# Designing a nanobody against a Sphingomonas STAS/SEC14 domain

The target was a STAS/SEC14 domain-containing protein from Sphingomonas, possibly just one domain of it. The site considered here lay on strands near its N-terminus, with adjoining loops and helices.

Target sequence: MTLIPIADDPAFAAGIDPATRRLDFALFGHWDLPTVTRFETAIRATVARLPSLGIRPGDQVALFDTTRFTVQSPDVLAALGRIASDPRVTSRRIALVLASALLRMQAKRAMPHLAFFDSRDAALGWLAGNEPPPA

Starting nanobody: QVQLVESGGGLVQAGDSLRLSCAASGRTSDLVSMGWFRQAPGKERERVASIFWGTDYTDYADSVKGRFTISRDNAKRTLYLQMNTLKPEDTAVYYCAARDDRFGSYWGQGTQVTVSS

Structure prediction before any mutation:
């Protein structure tokens, strides 16, 4: 039942919970573009691990904990938006957990197709079901 | 609720070895990874090595591969970094870090490693 860690970086962490077929990511601080590049590599590595765990790529859900992620520059948000739309790493459902109204506004402009939550528990509940994302 | 204390830093000559230790205490049962990070003056903190609890997986920065070895002693709740063939560019404050199963982060106070040419 334990999270399998995949990546550990000063700016982010990544892991897999195989019991719920869920990728977990946590993002920290203020990023530059090289950090986004390392993050994309970590996402690809995390997705690449799924077959060894009996999970077909694309069948998984993803949780991004951005509660310790600060306001980002437009360039970083644009780069994150491109990753969020990449079909090679996409998930069946993608939930972002945010603590900042300002970051939520930035994220909604850059990635309007993702589901946004104020708490991890709400996000996990939605990821486990088939209900539409909250407004 | 997790405390990390580093030790083993010091001043050495290029080519020497050092072994860093990090003692973990408190609520350590939820940790999923531990690692070593370093920060040289005027530079950003960078990852040196990580060890993941649920697997035998270790990972290293390219700049230290083949020279540094991360290991752990679960009975003593201690993380080690064996640093061989030290170079002046390895000079930095070395931090032990841990992450729990919700990716909460815990950091030690750091231990200075200085490598003179």
């Amino acid at each position: 039942m334990t999270l399998i860690p995949i990546a550990d970086d000063p700016a982010f962490a990544a892991g897999i919970d195989p019991a719920t077929r869920r990728l977990d990511f946590a993002l920290f601080g203020h990023w530059d573009l090289p950090t986004v590049t390392r993050f994309e590599t970590a996402i690809r590595a995390t997705v690449a691990r799924l077959p060894s765990l009996g999970i077909r790529p694309g069948d998984q859900v993803a949780l991004f904990d951005t509660t310790r992620f600060t306001v980002q520059s437009p360039d970083v948000l644009a780069a994150l938006g491109r990753i969020a739309s990449d079909p090679r790493v996409t998930s069946r459902r993608i939930a972002l957990v945010l603590a900042s109204a300002l970051l939520r506004m930035q994220a909604k402009r850059a990635m309007p197709h993702l589901a946004f939550f104020d708490s991890r528990d709400a996000a996990l509940g939605w990821l486990a079901g088939n209900e539409p994302p909250p407004a | 609720q997790v405390q990390l204390v580093e030790s083993g830093g010091g001043l050495v000559q290029a080519g020497d070895s050092l072994r860093l230790s990090c003692a973990a205490s408190g609520r350590t049962s939820d940790l999923v990874s531990m690692g070593w990070f370093r920060q040289a003056p005027g530079k950003e903190r960078e990852r040196v090595a990580s060890i993941f609890w649920g697997t035998d997986y270790t990972d290293y920065a390219d700049s230290v591969k083949g020279r540094f070895t991360i290991s752990r002693d679960n009975a003593k709740r201690t993380l080690y970094l064996q640093m061989n063939t030290l170079k002046p560019e390895d000079t930095a404050v070395y931090y032990c870090a841990a992450r729990d199963d919700r990716f909460g982060s815990y950091w030690g106070q750091g231990t200075q490693v200085t490598v003179s040419s």

The structures and binding effects described here, however plausible, were predicted and never measured. Residues are numbered sequentially along each chain, without an antibody numbering scheme. Each step mutated the incumbent, the best design up to that point, and was compared with it.

Step 1. Val32Gln in CDR1, with Ser50Asn in CDR2, appeared in the calculations to compromise binding. Neither the starting nanobody nor this variant settled into a reliable pose, so there were no contacts to explain the difference. The starting design remained the incumbent.

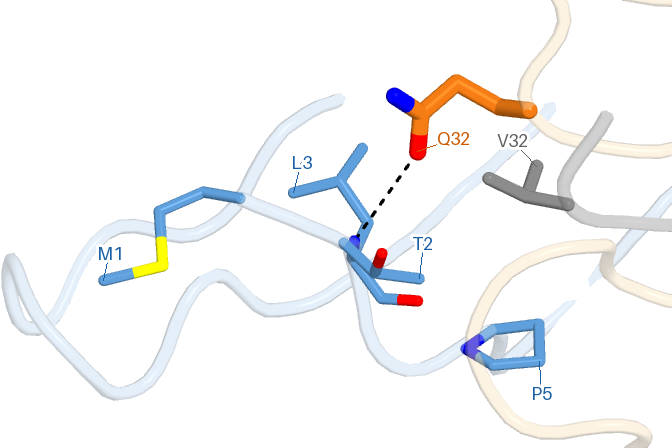
Val32Gln near target Met1, Thr2, Leu3 and Pro5, with the old side chain gray, the new one orange and target residues blue. In every panel, a dashed line is a polar contact in that particular model; the text counts only contacts that most of the models share.

Step 2. Gly104Thr in CDR3 was predicted to be highly favorable for binding, and became the incumbent. A well-defined complex emerged, although Thr104 itself only grazed target Arg68. So faint a contact hardly explained the gain. Glycine is flexible and threonine is β-branched, so the mutation may have steadied the loop carrying binder Arg99 and Phe103.

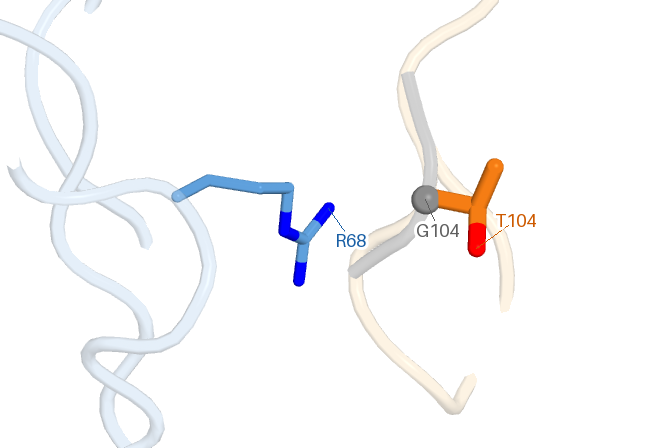
Gly104Thr beside target Arg68.

Step 3. Arg99Lys in CDR3 was a strongly affinity-reducing change in the model. Arg99 had formed a salt bridge with target Asp8, hydrogen-bonded to the backbone of Asp9 and Phe12, and rested against Ala13. Lysine kept the charge, yet no dependable pose remained. Its single amino group probably could not replace arginine's broad guanidinium, which can donate hydrogen bonds to several partners at once.

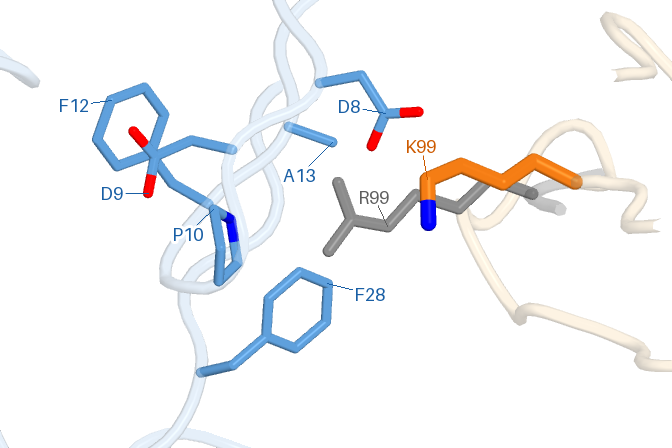
Arg99Lys among target Asp8, Asp9, Pro10, Phe12, Ala13 and Phe28.

Step 4. In this binder, the CDR2 mutation Phe52Lys sharply reduced predicted binding. Phe52 had lain along target Pro5, Ile6, Ala7 and Asp8, whereas lysine reached only the first two. Binder Phe37 also left target Pro10, and binder Arg47 lost its hydrogen bond to the Asp8 backbone, although binder Ser33 gained one to Asp8. A flat, nonpolar ring seemed to cover this strand better than a slender, charged chain.

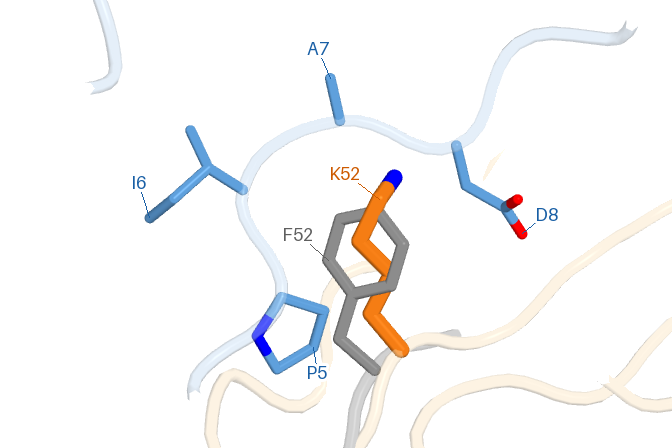
Phe52Lys along target Pro5, Ile6, Ala7 and Asp8.

Step 5. Relative to the incumbent, Thr104Met weakened the modelled association. Both residues merely brushed target Arg68, and binder Ser33 and Arg99 actually gained contacts with target Asp8, so the contacts did not account for the loss. Unbranched methionine may have supported the loop less well, and threonine stayed.

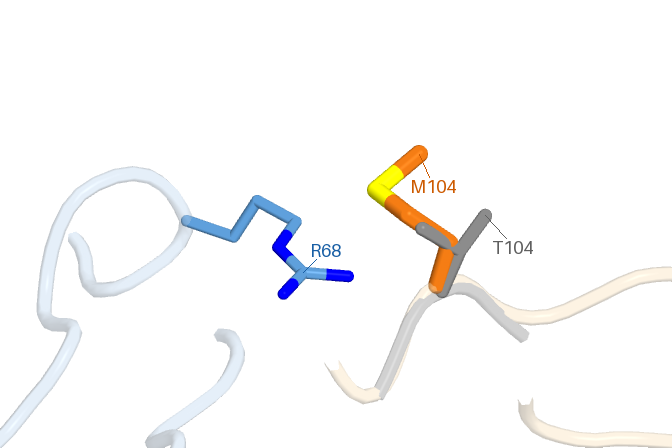
Thr104Met beside target Arg68.

Step 6. Val32Gln with Ser33Arg, both in CDR1, greatly weakened predicted affinity. Val32 had sat against target Pro5, while Ser33 had lightly touched Asp8. The variant could not be placed with any certainty. Two longer side chains may have crowded the interface, but this step could not apportion the blame.

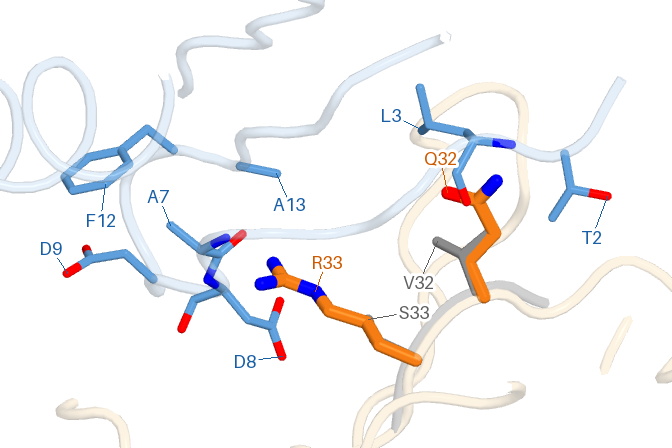
Val32Gln and Ser33Arg laid onto the earlier pose, near target Leu3, Ala7, Asp8 and Asp9.

Step 7. Arg99Gln appeared, by calculation, to compromise binding severely, and left no reliable pose. Glutamine can donate hydrogen bonds, but it is shorter than arginine and cannot form the salt bridge to target Asp8. Taken with the lysine result, this suggested that neither charge nor polarity alone was enough.

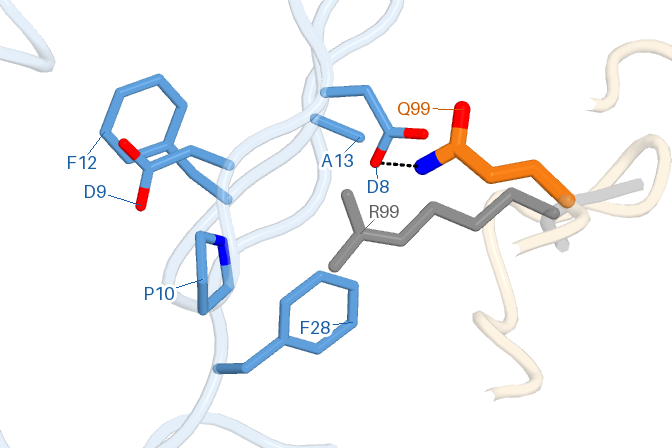
Arg99Gln near target Asp8, Asp9, Phe12 and Ala13.

Step 8. Arg99Leu was computed to be very unfavorable for binding, again with no settled complex. Leucine could in principle pack against target Ala13, but offered nothing to Asp8 or to the backbone of Asp9 and Phe12. The position apparently needed arginine's reach, charge and hydrogen bonding together.

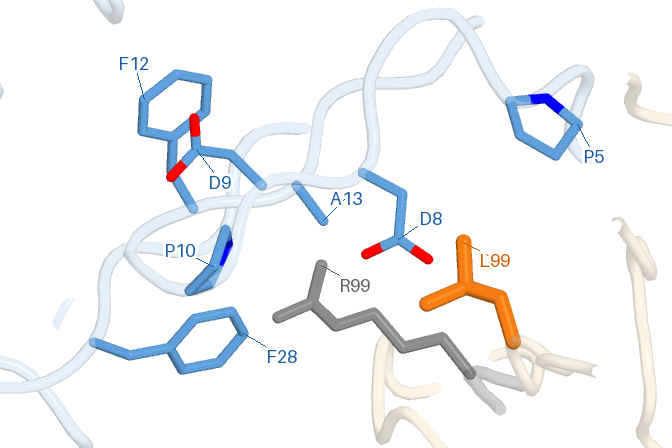
Arg99Leu near target Asp8, Asp9, Phe12 and Ala13.

Step 9. Asp101Val with Thr104Ser, both in CDR3, amounted to a large affinity-reducing change in the prediction. Their marginal contacts, with target Leu3 and Arg68 respectively, were unchanged. Around target Asp8, however, binder Arg47 and Ser50 lost hydrogen bonds, while Ser33 gained one and Arg99 added packing. The harm may have been indirect, and could not be assigned to either mutation.

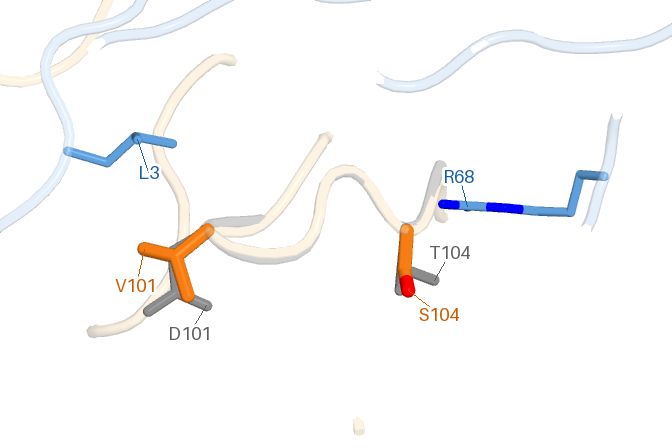
Asp101Val and Thr104Ser with target Leu3 and Arg68.

Step 10. In this binder, Val32Pro with Phe103Leu greatly reduced predicted binding, leaving no trustworthy pose. Val32 had touched target Pro5. Phe103 had nestled among target Leu3, Ala13, Ala14, Asp24, Phe25 and Ala26, with its backbone hydrogen-bonded to Arg68. Leucine might have underfilled that patch, or proline might have distorted CDR1.

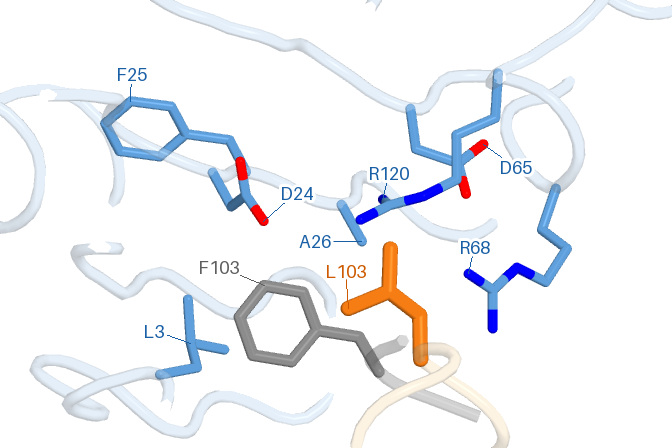
Phe103Leu laid onto the earlier pose, near target Leu3, Asp24, Phe25, Ala26 and Arg68.

Step 11. Against the incumbent, Arg99Leu with Phe103Ser weakened the computed association drastically, and the pose became uncertain. The pair removed both the salt bridge to target Asp8 and the ring covering the patch around Ala26. Because Arg99Leu had been so damaging alone, the step revealed little about serine at 103.

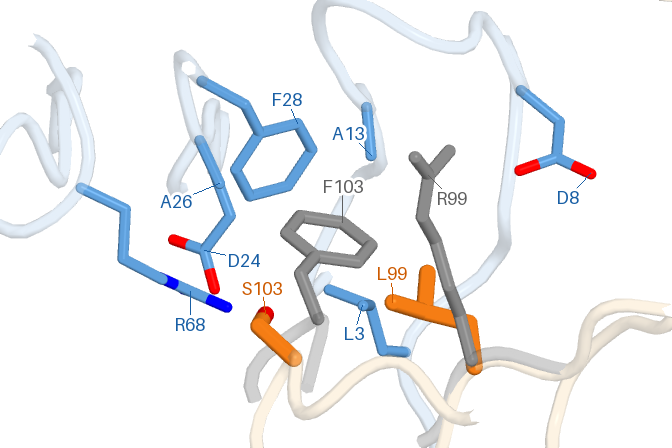
Arg99Leu and Phe103Ser laid onto the earlier pose, near target Leu3, Asp8, Ala13 and Ala26.

Step 12. Met34Leu in CDR1, with Thr55Asp in CDR2, improved predicted affinity, and both were carried forward. Neither residue at 34 made lasting contact with the target. Thr55 had only skimmed target Arg49, whereas aspartate formed a salt bridge with it. That charge pairing was a plausible explanation, though leucine could have contributed from within the nanobody.

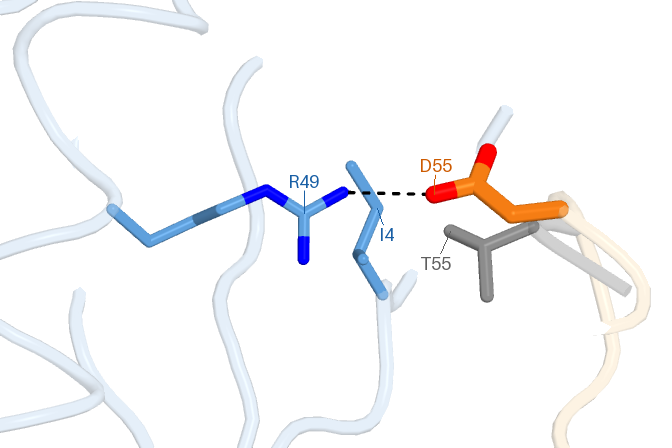
Thr55Asp near target Ile4 and Arg49.

Step 13. Ser50Leu appeared in the model to boost binding, giving a new incumbent. Serine's hydrogen bond to target Asp8 gave way to leucine packing. Around that same aspartate, binder Ser33 gained a hydrogen bond, Arg47 a salt bridge and Arg99 additional packing. Leucine may have shielded these polar contacts from water, strengthening them. The gain came despite losing the binder's Asp55 bridge to Arg49, its Phe37 contact with Pro10 and its Arg99 bond to the Phe12 backbone.

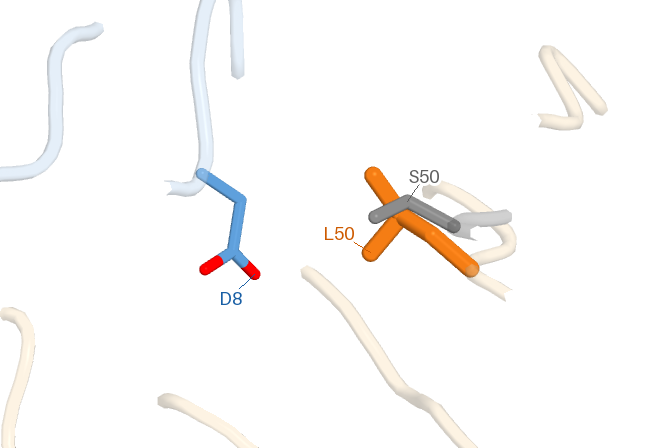
Ser50Leu beside target Asp8.

Step 14. Ser33Arg, this time alone, was predicted to be highly unfavorable for binding. Ser33 had hydrogen-bonded to target Asp8, and with arginine no convincing pose was found. Opposite charges might seem a natural match, but binder Arg47 and Arg99 already engaged this aspartate. A third arginine probably brought crowding and repulsion.

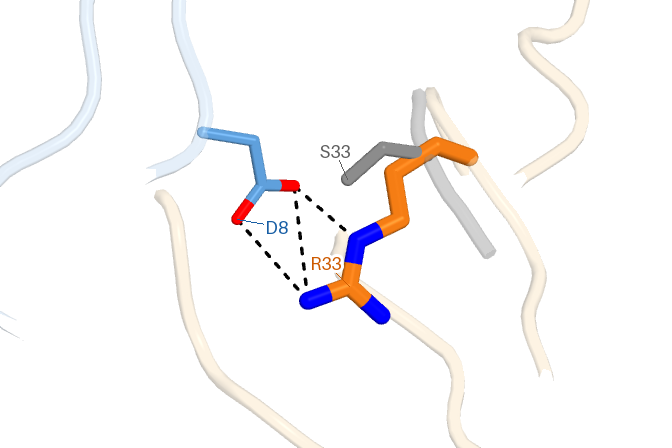
Ser33Arg beside target Asp8.

Step 15. Val32Ser with Asp55Gln was a strongly affinity-reducing change in the modelled complex. Serine still touched target Pro5, and Gln55 exchanged a slight contact with Arg49 for a hydrogen bond to the Pro5 backbone. Meanwhile, binder Arg47 lost its salt bridge to Asp8. That loss may have outweighed the new bond, though neither mutation was tested alone.

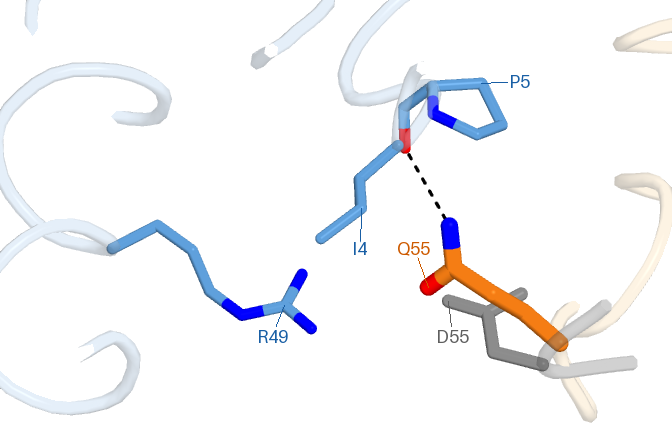
Asp55Gln near target Ile4, Pro5 and Arg49.

Step 16. In this binder, Phe52Arg with Thr104Glu markedly reduced computed binding. Glu104 gained a salt bridge with target Arg68. Arg52 packed against target Pro5 and hydrogen-bonded to its backbone, but gave up phenylalanine's contacts with Ile6 and Ala7 and approached the like-charged Arg49. The lysine result made position 52 a reasonable suspect, without clearing glutamate.

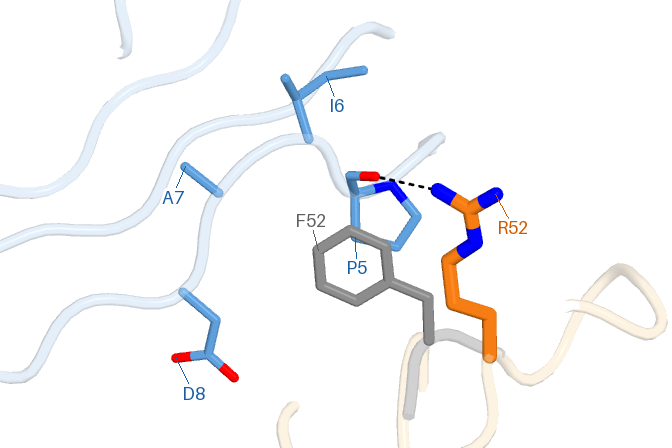
Phe52Arg along target Pro5, Ile6, Ala7 and Asp8.

Step 17. Relative to the incumbent, Phe103Arg greatly weakened the predicted association, and no reliable pose survived. This single mutation isolated the importance of Phe103. Its ring had covered a largely nonpolar patch, where arginine would probably bury a charge close to the target's own Arg68 and Arg120.

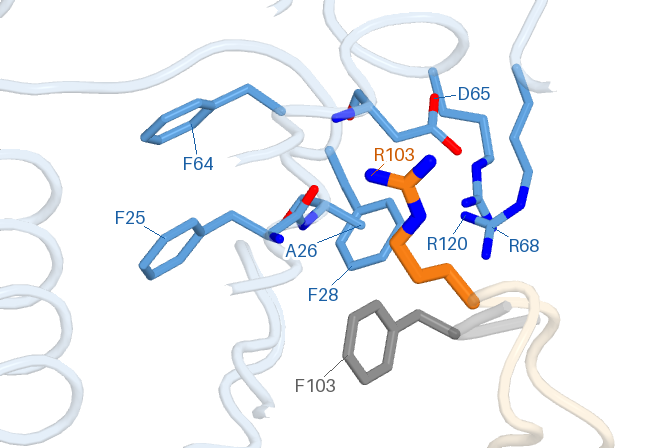
Phe103Arg laid onto the earlier pose, near target Phe25, Ala26, Arg68 and Arg120.

The best design overall came from step 13 and carried Met34Leu, Ser50Leu, Thr55Asp and Gly104Thr. It was predicted to bind far better than the starting nanobody, with a confidently modelled interface.

Final nanobody: QVQLVESGGGLVQAGDSLRLSCAASGRTSDLVSLGWFRQAPGKERERVALIFWGDDYTDYADSVKGRFTISRDNAKRTLYLQMNTLKPEDTAVYYCAARDDRFTSYWGQGTQVTVSS

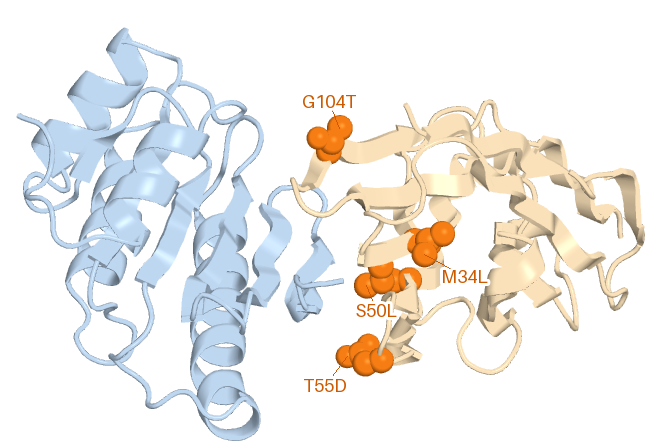
The final complex, with the target pale blue, the binder pale orange and side chains differing from the start as orange spheres.

For this target, the predictions favored a binder that enclosed Asp8 with complementary side chains: arginines at 47 and 99 for salt bridges and backbone hydrogen bonds, a small serine at 33, and a nonpolar leucine at 50. They also favored two aromatic anchors, with Phe52 along target Pro5 to Ala7, and Phe103 on the patch formed by target Leu3, Ala13, Ala14 and Asp24 to Ala26. The backbone of binder Arg102 and Phe103 hydrogen-bonded to target Arg68.

Threonine was preferred at 104, perhaps for loop shape. Support for Val32, Leu34, Asp55 and Asp101 was less direct, since they changed only in pairs. The models argued against replacing Arg99, even with lysine, against positive charge at 33, 52 or 103, and against accepting a new peripheral polar contact at the expense of the Asp8 network or the aromatic packing.